# Mutating a nanobody against cytochrome C2

The target is cytochrome C2 from Pseudomonadota: MQQEIKRYESNARMTRAVQFGDLVFIGGQTSDDEAADIRTQTAQVLSKVDKYLQMVGIDSTRILSAQVWLADIAADYDAMNEVWDEWVPEGHTPARATVQATLASPALRVEIAVVAAK

The starting nanobody, numbered sequentially along its chain, is: EVQLVESGGGLVQPGGSLRLSCAASGFTFSELRVIGWVRRAPGKGEELVARIGLISGYTSYADSVKGRFTISADISKNTAYLQMNSLRVEDTAVYYCAKGIGFGIPTLSAVDYWGQGTLVTVSS

Here is the predicted structure of the unmutated complex.
């Protein structure tokens, strides 16, 4: 039997959260406040991740993997982690990678995508 | 031995105030990121009341207590506090100090440890 794919918040280009069986894919989230500093951008990105997890009925304890992209890893790694460390549930840290990449807009400092289990 | 010990509960009239304390032993608050308060009312489940980020100082509250309760921490004393003002009968509960409650958790499923609790009874 072919498992159903559920899509949450779709537009013509992409879907923000996709569920296939017990797997949930949340697309890369970026800050809506591109003028904000790295700590504020990270908090806003994580709040969006929380929103999409809640939309499928789970929370951050169910995240399996997280990909973090930073526009300037040398400048922003520690400040991003200060926000991350207070956000992530103790004992439920995901498999995380953090790398530098050019993001879609020059003012964006962080982007985060996650895969979670329902 | 790792312990969180709550104190300051008691019987109080509606409109009154209490200050709860949570002391750590066997570890220090410098090892934590977030600490908070959870309450369990008779016949109800657990409710996350308040959290504070020990690095950032950021605070978060349940809608039911906003404007009435204030969480704080003194890292040097390994103690967290909950100032409860304008108490109501529905605030009657056992109050627990908890760790493992990072801001990315809307529920209590990830609570690592909490203490024995302190009873708050609001009754006229």
């Amino acid at each position: 039997m072919q498992q159903e794919i559920k899509r949450y918040e779709s537009n013509a280009r992409m879907t923000r959260a996709v569920q296939f069986g017990d797997l949930v894919f949340i697309g890369g989230q970026t800050s809506d406040d591109e003028a904000a500093d790295i700590r504020t951008q990270t908090a806003q990105v994580l709040s969006k991740v929380d929103k999409y997890l809640q939309m499928v009925g789970i929370d951050s304890t169910r995240i399996l993997s997280a990909q973090v992209w930073l526009a300037d890893i040398a400048a922003d790694y520690d400040a991003m982690n200060e926000v991350w460390d207070e956000w992530v549930p103790e004992g439920h840290t995901p498999a995380r990678a953090t790398v530098q990449a050019t993001l879609a807009s020059p003012a964006l400092r962080v982007e985060i995508a996650v895969v979670a289990a329902k | 031995e790792v312990q969180l010990v709550e104190s300051g509960g008691g019987l109080v009239q509606p409109g009154g105030s209490l200050r709860l304390s949570c002391a750590a032993s066997g570890f220090t608050f410098s090892e934590l990121r977030v600490i908070g308060w959870v309450r369990r009312a008779p016949g109800k489940g657990e409710e996350l009341v308040a959290r504070i980020g020990l690095i950032s100082g950021y605070t978060s509250y349940a809608d039911s207590v906003k404007g009435r309760f204030t969480i704080s921490a003194d890292i040097s004393k390994n103690t967290a506090y909950l100032q409860m003002n304008s108490l109501r009968v529905e605030d009657t509960a056992v109050y627990y100090c908890a760790k493992g409650i990072g801001f990315g958790i809307p529920t209590l499923s990830a609570v690592d440890y909490w203490g024995q609790g302190t009873l708050v009874t609001v009754s006229s």

All structures and binding effects here are computed predictions, not laboratory measurements.

## The CDR loops around target E86

Binder L54, in CDR2, only grazes target E86. Does L54->R give better predicted affinity than the starting design has?

No, poorer affinity. The variant has no reliable modelled placement, so contacts cannot explain the loss.

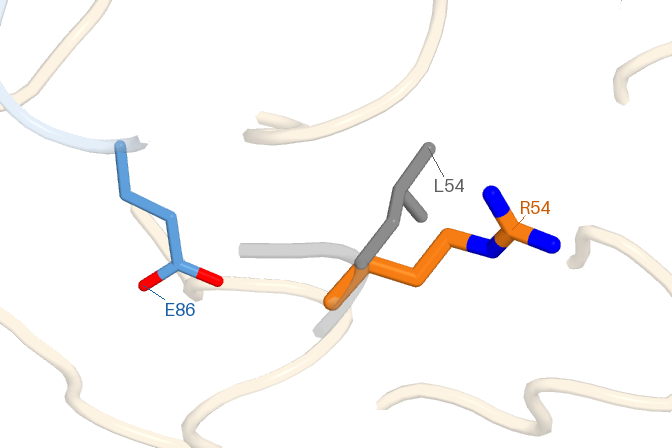
L54->R beside target E86, with the old side chain gray, the new one orange and the target blue. Dashes in these pictures mark polar contacts in a single prediction; the discussion ignores those that don't recur across predictions.

Binder S56 in CDR2 hydrogen-bonds to target E86, and P106 in CDR3 rests against target D59. With S56->N and P106->Y, would the complex be more or less stable?

Less stable, by prediction. The new contacts are uncertain, and either mutation could be responsible.

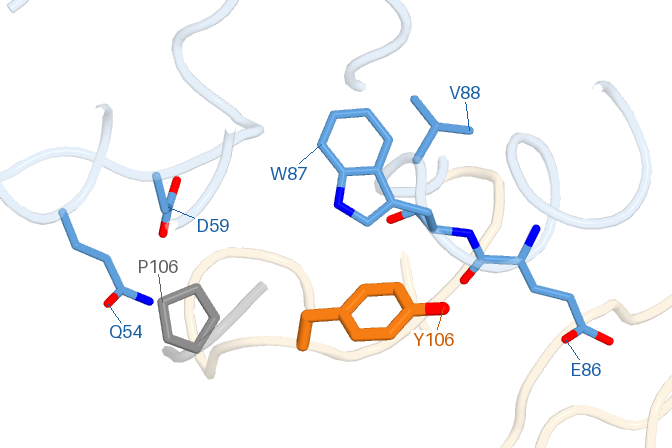
P106->Y overlaid on the incumbent's pose, near target Q54, D59 and W87.

Suppose S56->R replaces that same serine, while T107->R replaces a CDR3 residue that brushes target D59. What happens to binding?

Probably little change, so the incumbent stays. Binder R56 keeps the backbone hydrogen bond to target E86, forms a salt bridge with it and lies against E82 and V83, while binder R107 finds no lasting partner. The new contacts may merely offset those given up.

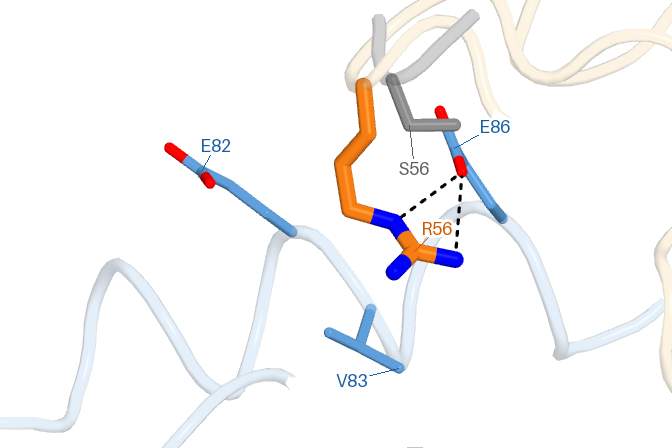
S56->R with target E82, V83 and E86.

In CDR3, I105 leans on target P89 and P106 on target D59. Is I105->Y with P106->I affinity-enhancing, affinity-reducing or neutral?

Affinity-reducing, in the prediction, with no clear binding geometry. Losing proline's rigidity may loosen the loop, though this step does not separate the mutations.

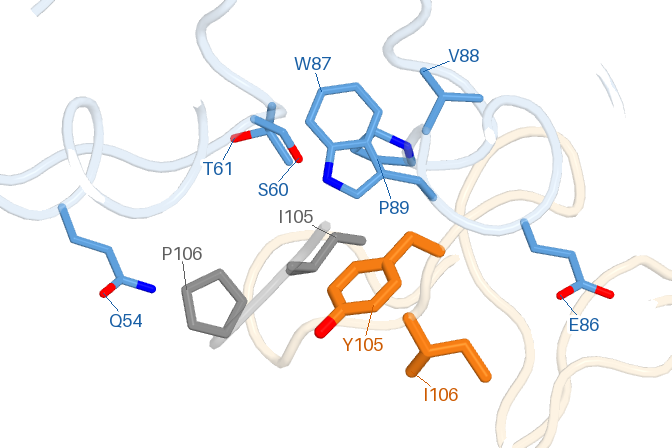
I105->Y and P106->I overlaid on the incumbent's pose, near target S60, T61 and P89.

The backbone of CDR3's G104 hydrogen-bonds to target S60 and W87, while binder S56 bonds to target E86. Do S56->I and G104->I improve on the incumbent's affinity?

No, predicted affinity is poorer, and the placement is unresolved. Isoleucine lacks serine's hydroxyl and restricts the backbone more than glycine, so both sites could suffer.

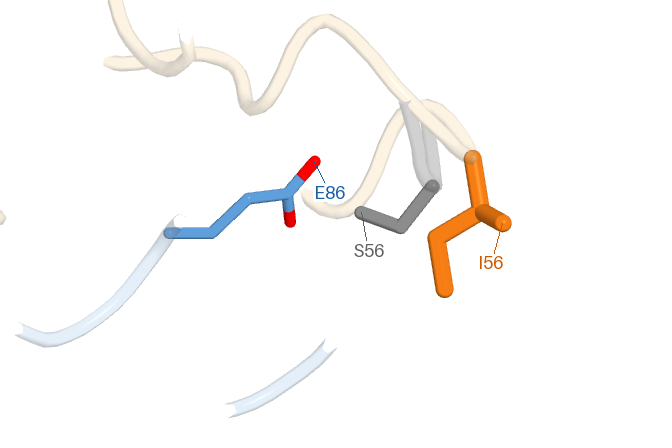
S56->I overlaid on the incumbent's pose, beside target E86.

R33 in CDR1 forms a salt bridge with target D85, and F103 in CDR3 lies against target E86 and W87. Would R33->Y with F103->H make the complex more or less stable?

Less stable, as modelled. No dependable contacts emerge, but losing a positive charge and a hydrophobic ring could each cost something.

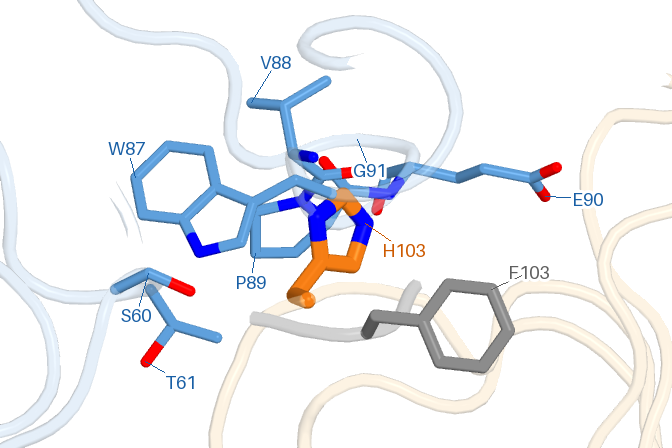
F103->H overlaid on the incumbent's pose, near target W87, V88 and P89.

V34 in CDR1 touches target E86, and I55 in CDR2 bonds to it through the backbone. What happens if V34->I and I55->M are introduced?

Binding would probably weaken. The complex is poorly defined, leaving the cost of these conservative mutations unexplained.

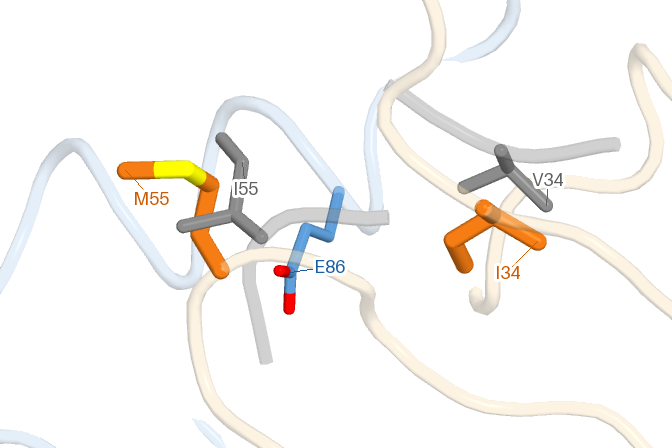
V34->I and I55->M around target E86.

In CDR3, G100 skims target E90, while F103 contacts target E86 and W87. How should G100->K with F103->Y be categorised?

As affinity-reducing, by prediction. Lysine might seem suited to a nearby glutamate, but no trustworthy structure shows that pairing or identifies which mutation hurts.

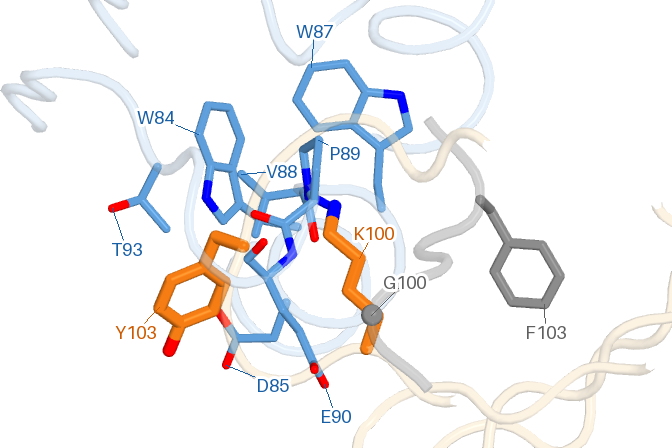
G100->K and F103->Y overlaid on the incumbent's pose, near target D85, W87 and E90.

G53 in CDR2 and G102 in CDR3 both graze target E86, and the latter also target W87. Do G53->S and G102->S give better affinity than the incumbent's?

No, computed affinity is poorer, with no settled arrangement. Even small side chains may crowd these sites or alter the loops.

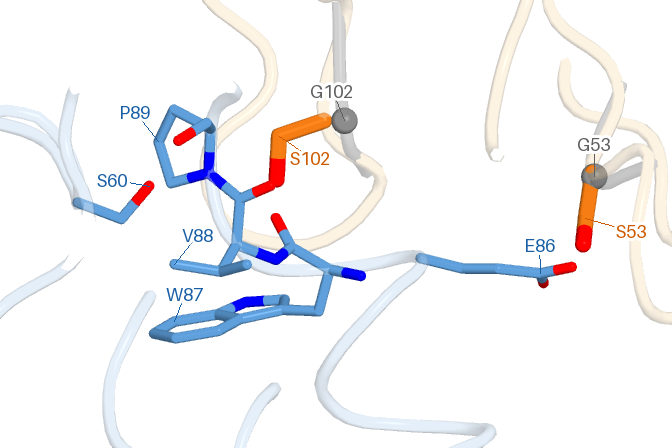
G53->S and G102->S overlaid on the incumbent's pose, near target E86 and W87.

Binder I55 hydrogen-bonds through its backbone to target E86, as binder G104 does to target S60 and W87. Would I55->H with G104->N raise or lower stability?

The complex is expected to be less stable, and its contacts are unclear. Both replacements of G104 accompany losses, hinting that glycine matters, although neither comes alone.

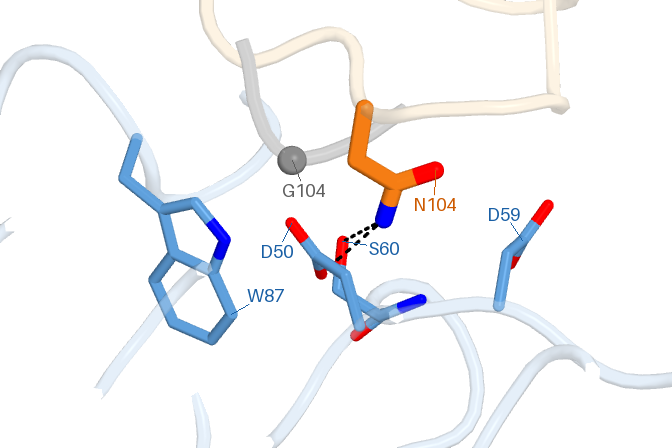
G104->N among target D50, D59, S60 and W87.

Suppose G53->K alone replaces the binder glycine that lightly touches target E86. What becomes of binding?

It would probably weaken greatly. No convincing placement is found, and a likely reason is that a long side chain has no room here, however complementary its charge.

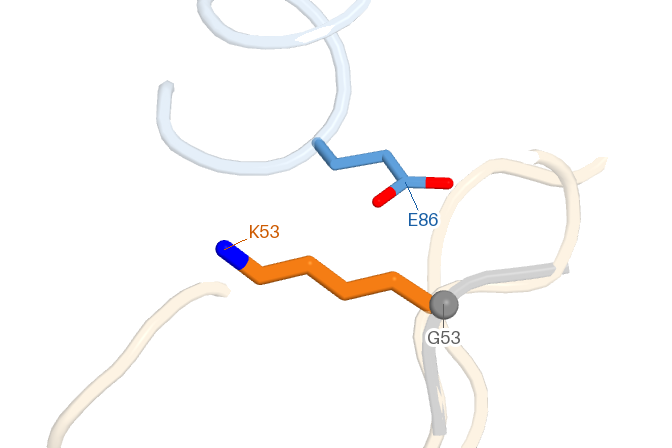
G53->K overlaid on the incumbent's pose, beside target E86.

## The target's A43 helix and E90 loop

Y58 in CDR2 has no steady target contact, and G100 in CDR3 just reaches target E90. Do Y58->R and G100->L enhance affinity, reduce it or leave it alone?

They greatly enhance predicted affinity, and both enter the incumbent. Binder R58 meets target A43, while binder L100 has no stable partner. Nearby, binder K99 gains a salt bridge to target E90, and binder I101 gains packing against target P89 and a backbone bond to E90. Binder F103 and P106 lose their packing against target E86 and D59, respectively. Leucine may reshape CDR3 while arginine extends the interface, but the credit cannot be divided.

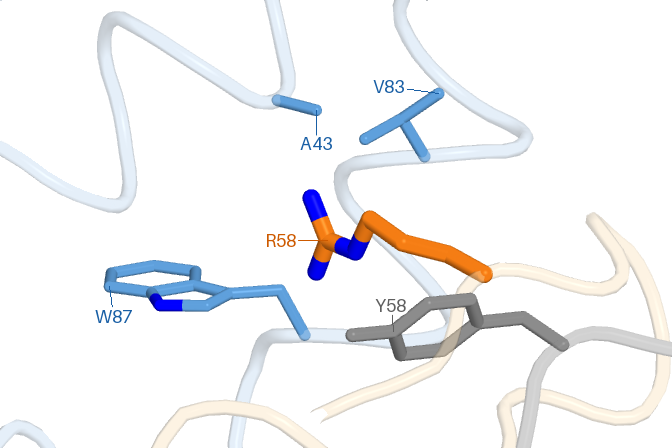
Y58->R with target A43, V83 and W87.

Binder G102 now skirts target residues E86 through P89. Does G102->D give better affinity than the new incumbent has?

No, poorer predicted affinity. The aspartate touches target V88 and P89 and hydrogen-bonds to E90's backbone, and binder R58 gains a salt bridge to target D50. However, binder K99 and I101 lose their recently gained contacts, which may be worth more.

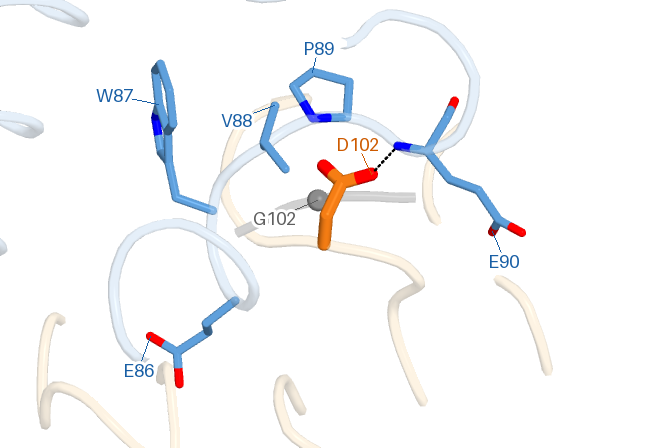
G102->D alongside target E86 through E90.

## CDR2 and CDR3 along target E86 and W87

Binder L54 now makes a backbone hydrogen bond to target E86, and binder G102 still skirts target E86 through P89. With L54->I and G102->M, would the complex be more or less stable?

Far less stable, as computed, and without a reliable geometry. Every replacement of G102 accompanies a loss, suggesting a need for glycine, though isoleucine may contribute.

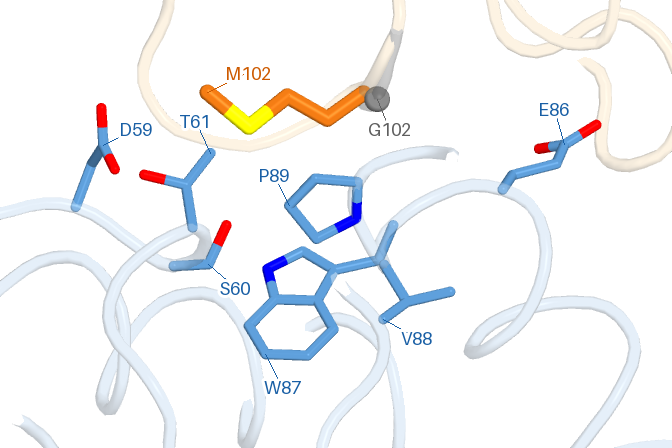
G102->M near target S60, E86, W87 and P89.

Binder G53 brushes target E86, and binder R58 rests on target A43. What happens to binding with G53->Y and the reversion R58->Y?

It would probably weaken sharply. The contacts are unresolved, but bulk at position 53 is again suspect, and removing the arginine may add to the cost.

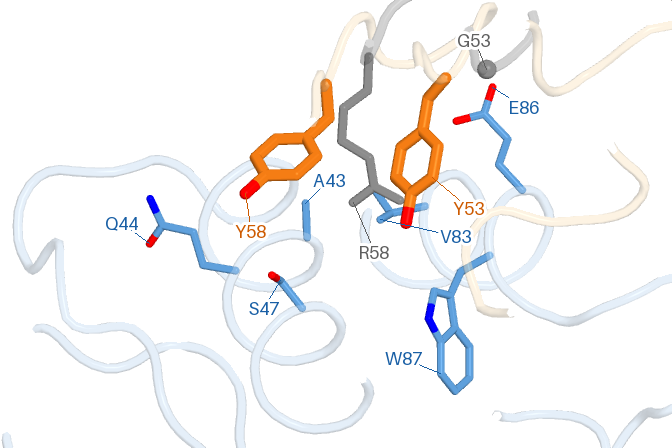
G53->Y and R58->Y near target A43, S47 and E86.

With binder L54 bonded through its backbone to target E86, is L54->R affinity-enhancing, affinity-reducing or neutral in this incumbent?

Affinity-enhancing, by prediction, and it is carried forward. Binder R54 keeps the backbone bond, and binder F103 regains its packing against target E86. The arginine forms no salt bridge, though its charge may suit this acidic surface. The same mutation hurts the starting design, so its benefit seems to depend on the arrangement that comes with R58 and L100.

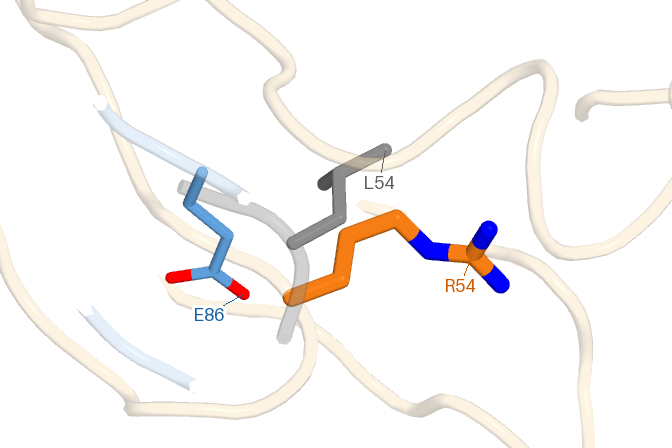
L54->R next to target E86.

Binder G53 grazes target E86, while binder F103 packs against target E86 and W87 and pairs with their backbones. Do G53->R and F103->T improve on the incumbent's affinity?

No, modelled affinity is far poorer, with no credible placement. Crowding at position 53 would fit the earlier steps, and losing the aromatic ring may compound it.

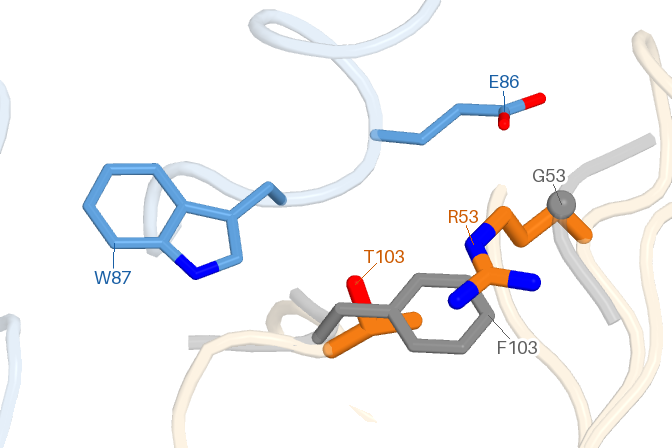
G53->R and F103->T with target E86 and W87.

## CDR3 beside target P89 and E90

In CDR3, I105 lies against target D59, T61 and P89, and D112 sits near the like-charged target E90. Would I105->Y with D112->A make the complex more or less stable?

More stable, in the prediction, and both are kept. Binder Y105 touches the same three residues, while binder A112 has no steady contact. Elsewhere, binder R33, I55 and R58 gain packing, although R33 and R58 each lose a hydrogen bond and F103 loses some packing. Relief of charge repulsion is a plausible reason. Tyrosine's own effect is unknown, since it also appears in the earlier loss alongside P106->I.

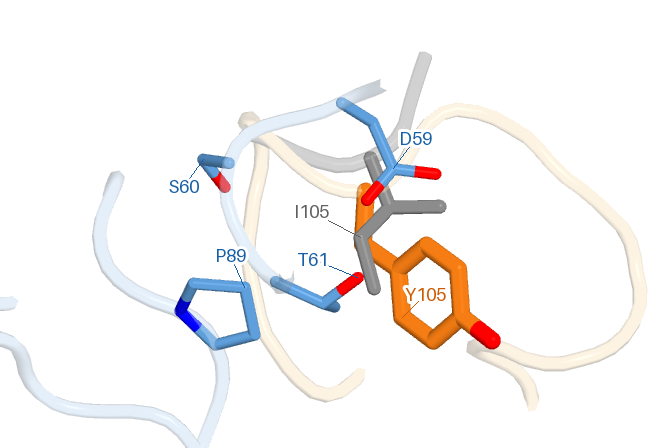
I105->Y with target D59, S60, T61 and P89.

## The whole interface

The best design carries L54->R, Y58->R, G100->L, I105->Y and D112->A, and is predicted to bind far better than the start, with a confidently modelled interface.

Its sequence is: EVQLVESGGGLVQPGGSLRLSCAASGFTFSELRVIGWVRRAPGKGEELVARIGRISGRTSYADSVKGRFTISADISKNTAYLQMNSLRVEDTAVYYCAKLIGFGYPTLSAVAYWGQGTLVTVSS

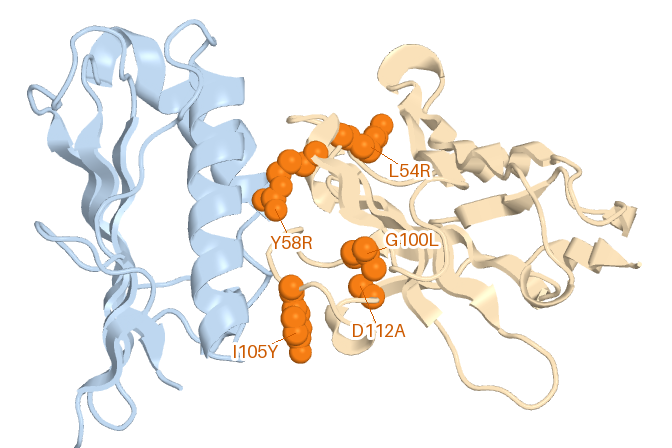
The final complex, with the target pale blue, the binder pale orange and mutated side chains as orange spheres.

What does this target want from a binder?

The predictions favor hydrogen bonds around the helical target residues E86 and W87, supplied by the backbones of binder positions 54 to 56, 103 and 104, plus the S56 hydroxyl. Binder R33, V34 and I55 pack along the same helix. Hydrophobic or aromatic side chains at binder 101 and 105 cover target P89, with binder P106 against target D59.

They also favor well-placed positive charge: binder R58 pairs with target D50, binder K99 pairs with target E90, and binder R54 helps only in the later background. A neutral residue at binder 112 appears preferable to an acid.

They disfavor bulk at binder G53 and replacement of G102. On the weaker evidence of paired mutations, they also argue against replacing binder F103, G104 or P106.